# Mutating a minibinder against a CdiI immunity protein

The target is a CdiI immunity protein domain-containing protein from Acidobacteriota.

Target sequence: MTDQQIADYLRSNGYPEHLVRAGRAGLIDHWRRFVEQVERGYKFGLEDYRNDLDLRGILAMLEIDDAVQDLDRRFEALLTNRTTRVWETSAGDPFWDFGYPENAGLQLLEDIRNEGLIS

Starting binder sequence: PPPPPFSIFMRRMRLRFERMNEEQRRRRFRRLRRRLEILAEEGEFSPFDRYFFYYFFIIIRYYLER

Predicted structure:
């Protein structure tokens, strides 16, 4: 999709105009910031981590995965058990099959253990 | 599958929230508030964070006040 096609799609699907103007660059910027947070030892909990991963799903739905291939490789390199589903899921969404960060902060690790997600 | 609208994205988050008991919901609210403060202090606040957290705080308040 082109930048204009992405903006038009976001607008027609009820995204606020500020997010529409941020567009492709804003989505990529958010994903980059998330990857950097994981590289530094993700400080937030499991629900925050799930929300950040769900935002990556928007990139997939807009067909701009090619623009973030390098970021995706950086993220995948940070994960432990990346071939094993970490999420509770009935849908089998392939984007949700990411593992959890090897260098996770205490809050995330505690949440993952409390939910029984570690194999 | 067709691309999800923003409402479907928010629905997934709401459904996770609805599975929580009241103590878990209050803990989630406190953690979201703290995350917002940390991101603002560090200058890591993206355009999506601005509206994303706004919608979350609205949804969480509705369920905590019920």

All structures and effects here come from computer prediction, and real binding may differ.

## P47D

Binder P47, in helix 3, rests against target A22. What happens when it becomes aspartate?

Result: The predicted effect is positive, and this variant becomes the current lead. D47 keeps the A22 contact and adds packing and a backbone hydrogen bond with target H18. Proline has no amide hydrogen, so replacing it may be what permits that bond.

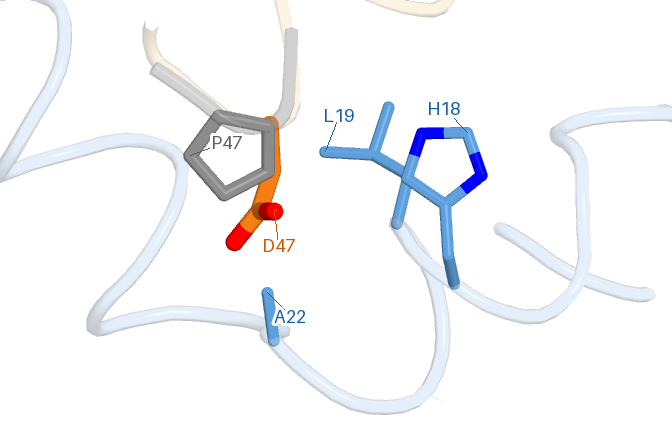
P47D with target H18, L19 and A22; in close-ups the old side chain is gray, the new one orange and the target's residues blue. Each close-up shows one of several predicted models, with close polar atoms joined by dashes; a bond that most other predictions lack is treated as absent in the text.

## D49E

Binder D49, also in helix 3, only grazes target H30. How does a longer acid fare?

Result: It ranks far lower than the current lead. E49 packs against H30, but binder F48 loses that contact, and binder D47 and R50 lose theirs, a hydrogen bond and packing respectively, with target H18. The extra length may shift the helix.

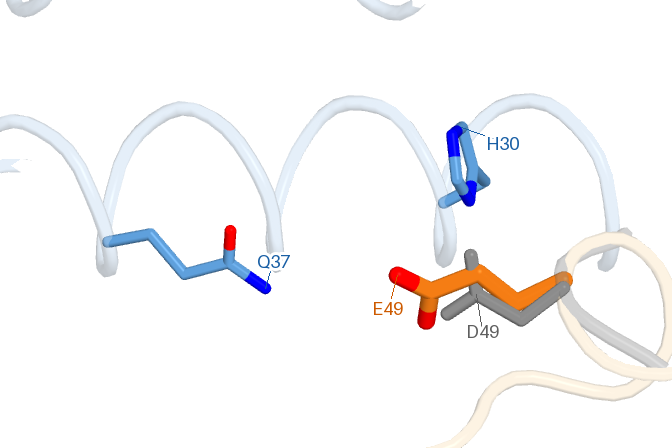
D49E with target H30 and Q37.

## P1M/R30E/D49E

Binder P1, at the N-terminus, and R30, in helix 2, have no lasting target contacts, while D49 brushes target H30. What does changing all three do?

Result: The combination is predicted to impair binding severely, and no reliable complex emerges. D49E was harmful alone, so it may be enough to explain this.

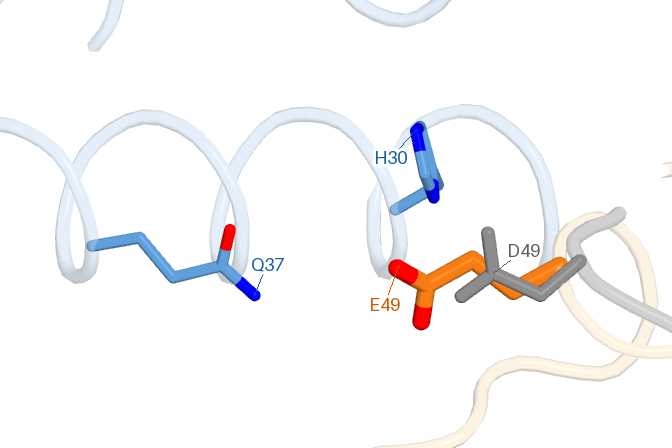
D49E with target H30 and Q37.

## R31I

Binder R31, in helix 2, packs against and hydrogen-bonds to target Q107, and forms a salt bridge with target D111. How does isoleucine compare?

Result: The mutation is expected to reduce affinity sharply, and the binder cannot be placed with confidence. A short hydrocarbon side chain can make neither polar interaction, which probably costs the helix an anchor.

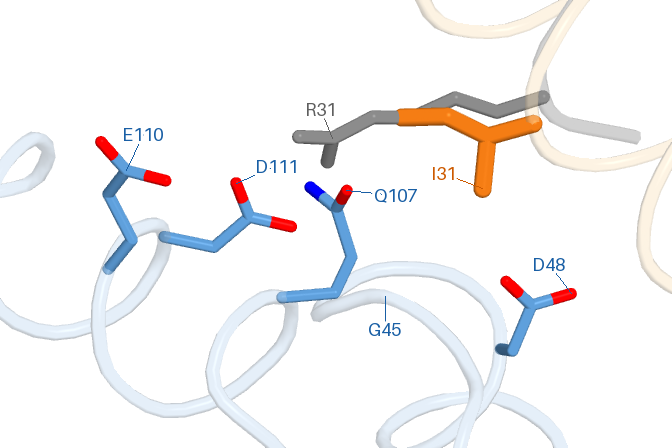
R31I with target G45, D48, Q107, E110 and D111.

## L32F/R35Y/E42F

In binder helix 2, L32 skims target D48, R35 lies against target F44 and forms salt bridges with D48 and D52, and E42 pairs with target K43. What if all three become aromatic?

Result: The predicted effect is strongly negative, with no dependable binding arrangement. Removing the charges behind three salt bridges is a plausible cause, though no single mutation can be blamed.

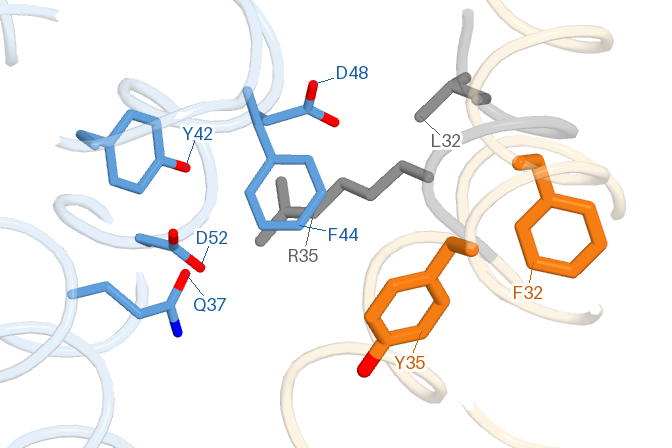
R35Y and L32F with target Q37, Y42, F44, D48 and D52.

## F9L

Binder F9, in helix 1, packs against target D54 and I58. What does the smaller leucine do here?

Result: F9L is predicted to weaken binding. L9 touches the same two residues, so the contacts alone do not explain the drop. A broad ring may simply cover this surface better.

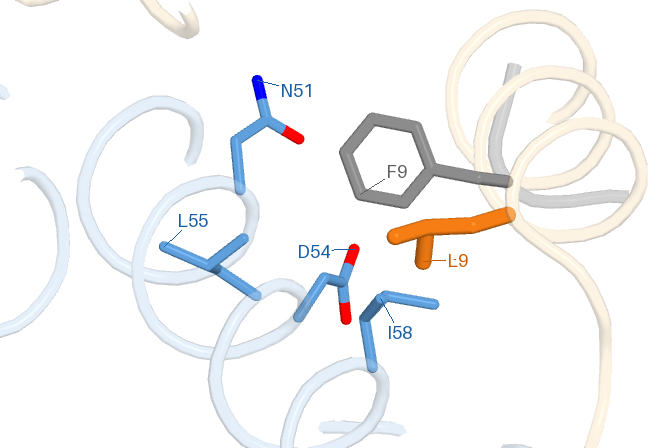
F9L with target N51, D54, L55 and I58.

## S7N/I8Y/M20K

Binder S7, in a loop, and I8, in helix 1, have no stable contact with the target. Binder M20, in another loop, only just reaches target E47. How do these three mutations affect the ranking?

Result: The variant ranks higher and becomes the current lead. N7 packs against target N13 and Y15, hydrogen-bonding to Y15 and the backbone of N13. Y8 lies against target D54, I58 and M61, and K20 forms a salt bridge with E47. All three add plausible interactions, but their shares of the gain are unknown.

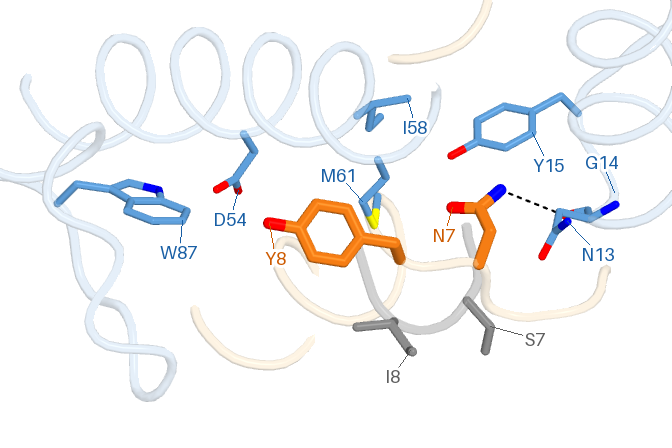
I8Y and S7N with target N13, G14, Y15, D54, I58, M61 and W87.

## F48Y

Binder F48, in helix 3, sits against target L19, H30 and L55. What follows from adding a hydroxyl?

Result: The mutation is expected to reduce affinity, so F48 stays. Y48 keeps those contacts and also reaches target L27, but its hydroxyl finds no hydrogen bond with the target. An unpaired polar group among leucines is probably costly.

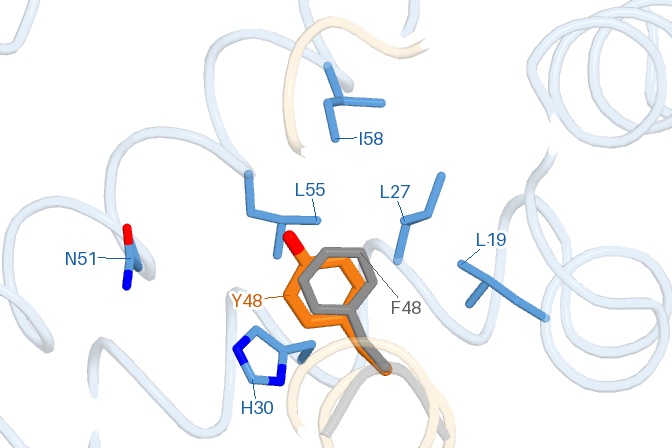
F48Y with target L19, L27, H30, N51, L55 and I58.

## R16F/R35K/E44K

Binder R16, in helix 1, packs against target E47 and R50, hydrogen-bonds to N51 and pairs with D54. Binder R35 engages target F44, D48 and D52. Binder E44, in a loop, pairs with target R33 and lies near E36. What happens when all three change?

Result: The variant ranks far lower and has no credible docked structure. F16 cannot form a salt bridge, K35 offers fewer hydrogen-bond donors, and K44 could repel R33. Any of these may contribute.

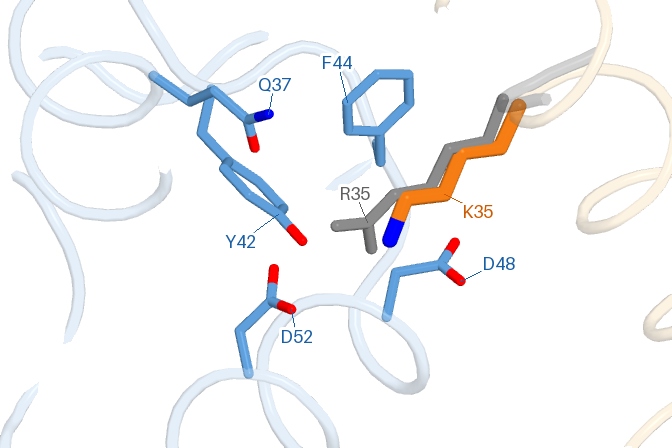
R35K with target Q37, Y42, F44, D48 and D52.

## F9I/E44D/Y51F

Binder F9 now touches target N51, D54 and I58, and binder E44 pairs with target R33. Binder Y51, in helix 3, covers target Y15, P16 and L19. What do three conservative swaps do?

Result: Together they are predicted to weaken binding greatly. The binder's placement is too uncertain for contacts to reveal which swap matters.

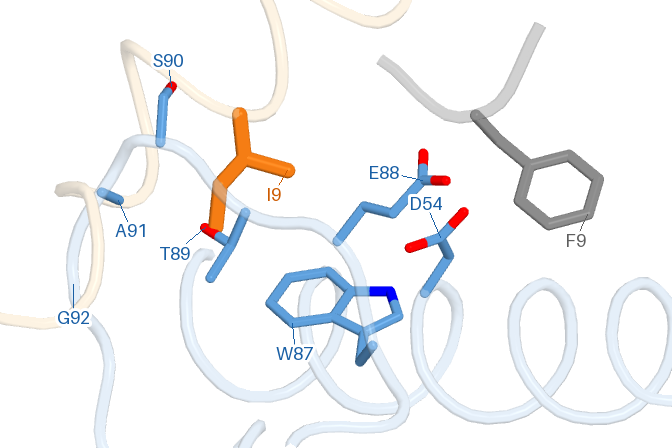
F9I with target D54, W87, E88, T89, S90, A91 and G92, the variant overlaid on the earlier design's pose.

## R31Y

Binder R31 holds target Q107 and D111. How does tyrosine, large and polar but uncharged, fare in its place?

Result: The predicted effect is strongly negative. Y31 packs against target G45 and Q107, but the hydrogen bond and salt bridge are gone, as is the distant pairing of binder E44 with target R33. Taken with R31I, this suggests the site needs arginine's charge and hydrogen bonding.

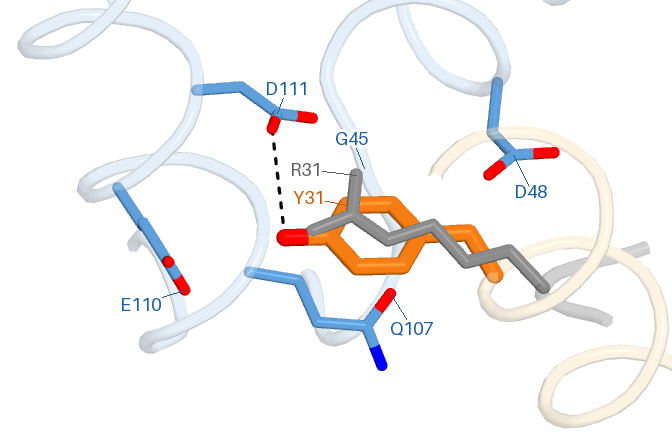
R31Y with target G45, D48, Q107, E110 and D111.

## Y51F

Binder Y51 lies over target Y15, P16 and L19. What does removing its hydroxyl do, with nothing else changed?

Result: Y51F is predicted to improve binding and becomes the current lead. F51 keeps all three contacts, so the gain may come from shedding a polar group that made no hydrogen bond to this greasy patch. The earlier drop with F9I/E44D/Y51F therefore probably involved the other two mutations.

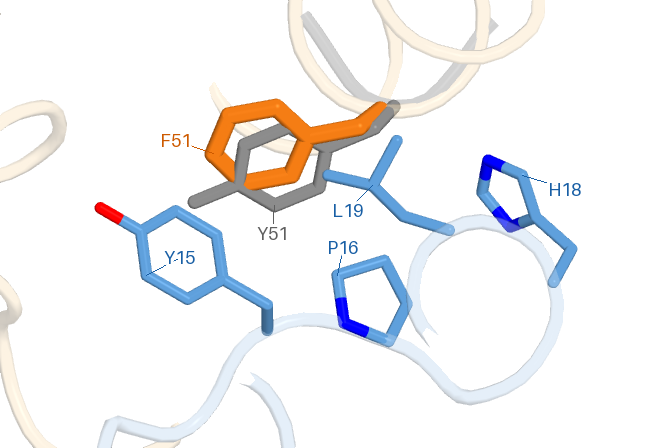
Y51F with target Y15, P16, H18 and L19.

## F9I

Binder F9 spans target N51, D54 and I58. How does isoleucine do on its own?

Result: It ranks lower than the current lead. I9 retains D54 and I58 but loses N51. As with leucine, a smaller aliphatic side chain seems to fill the site less well than the ring.

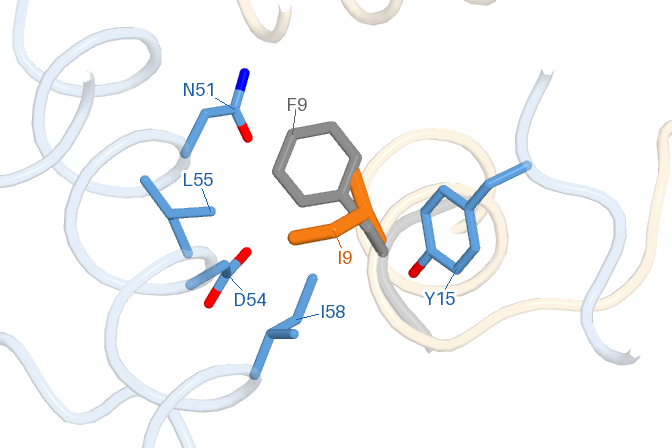
F9I with target Y15, N51, D54, L55 and I58.

## P1M

Binder P1 makes no persistent contact with the target. What is the effect of methionine here?

Result: P1M is expected to reduce affinity greatly. M1 makes no steady contact either. Binder N7 stops packing against target N13, and binder F48 gains target L19, but these small shifts do not explain so large a drop.

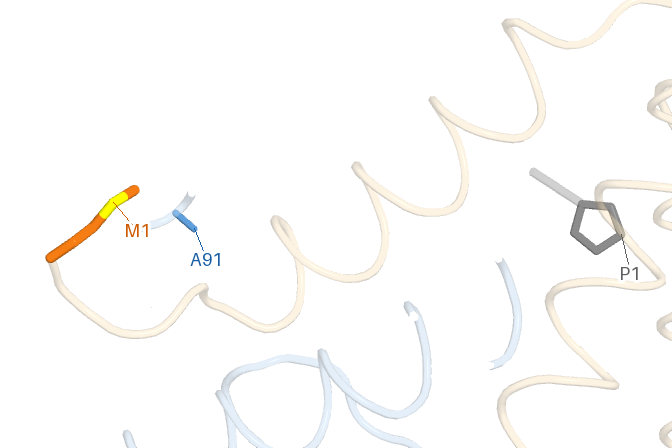
P1M with target A91, the old binder overlaid on the new pose.

## D49E

Binder D49 still only grazes target H30. How does glutamate fare in the current lead, which now also carries N7, Y8, K20 and F51?

Result: It is predicted to impair binding severely. E49 packs against H30 but approaches the like charge of target D52. Binder F48 changes partners, and binder D47 and R50 again lose their hydrogen bond and packing with target H18. This repetition supports the idea that glutamate displaces helix 3.

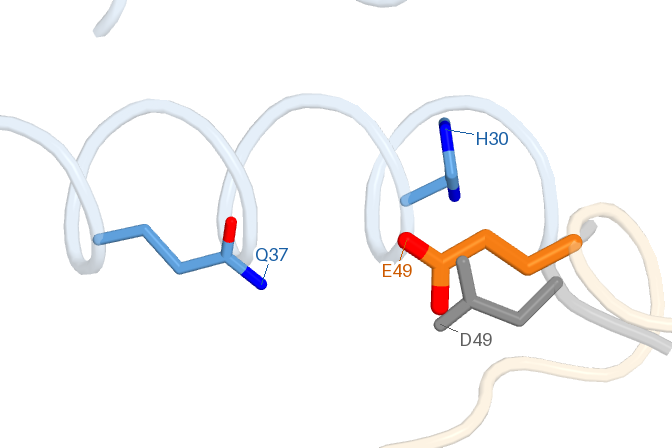
D49E with target H30 and Q37.

## F9L/R28S/L32Q

Binder F9 touches target N51, D54 and I58. In helix 2, binder R28 forms salt bridges with target E47 and D48, and binder L32 brushes D48. What comes of pairing leucine at 9 with two neutral polar residues?

Result: The predicted effect is negative, and the current lead stands. L9 trades target N51 for Y15, S28 hydrogen-bonds to E47, and Q32 to D48. These bonds may not repay two lost salt bridges, although F9L, unfavorable alone, could account for the drop.

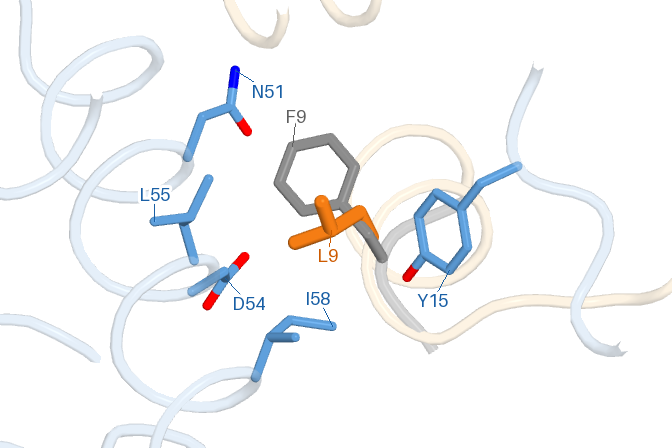
F9L with target Y15, N51, D54, L55 and I58.

## The final design

The best design overall carries S7N/I8Y/M20K/P47D/Y51F. It ranks far higher than the starting binder, and its interface is predicted with confidence.

Final binder sequence: PPPPPFNYFMRRMRLRFERKNEEQRRRRFRRLRRRLEILAEEGEFSDFDRFFFYYFFIIIRYYLER

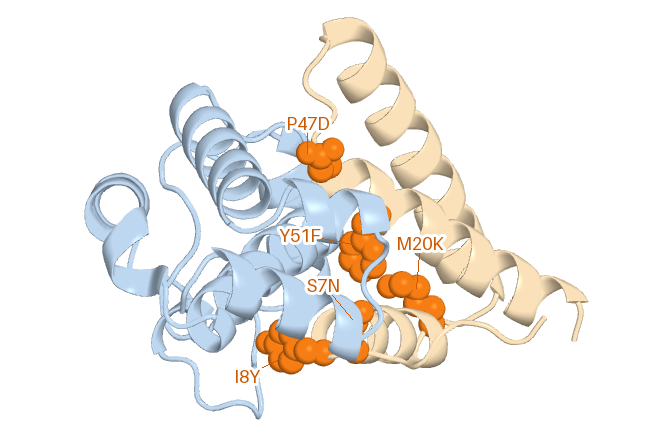
The final complex, with the target pale blue, the binder pale orange and side chains that differ from the start as orange spheres.

## What this target wants

The predictions favor positive binder side chains facing the target's acids: R12 and R16 at D54, K20 and R28 at E47, R35 at D48 and D52, and R27 and R31 at D111. The evidence is clearest for R31, the only one mutated alone. Binder E42 and E44 supply the opposite charge for target K43 and R33.

On the more hydrophobic surfaces, phenylalanine is favored at binder position 9 against target I58, at 48 against L55, and at 51 against Y15, P16 and L19. Binder Y8 extends the packing to target M61, while I38 and L39 cover target F44. At the edges, binder N7 hydrogen-bonds to target N13, and the backbone of D47 to target H18.

The predictions disfavor uncharged replacements for binder R31, smaller aliphatic residues at 9, hydroxyls on the rings at 48 and 51, proline at 47, glutamate at 49 and, for unclear reasons, methionine at 1.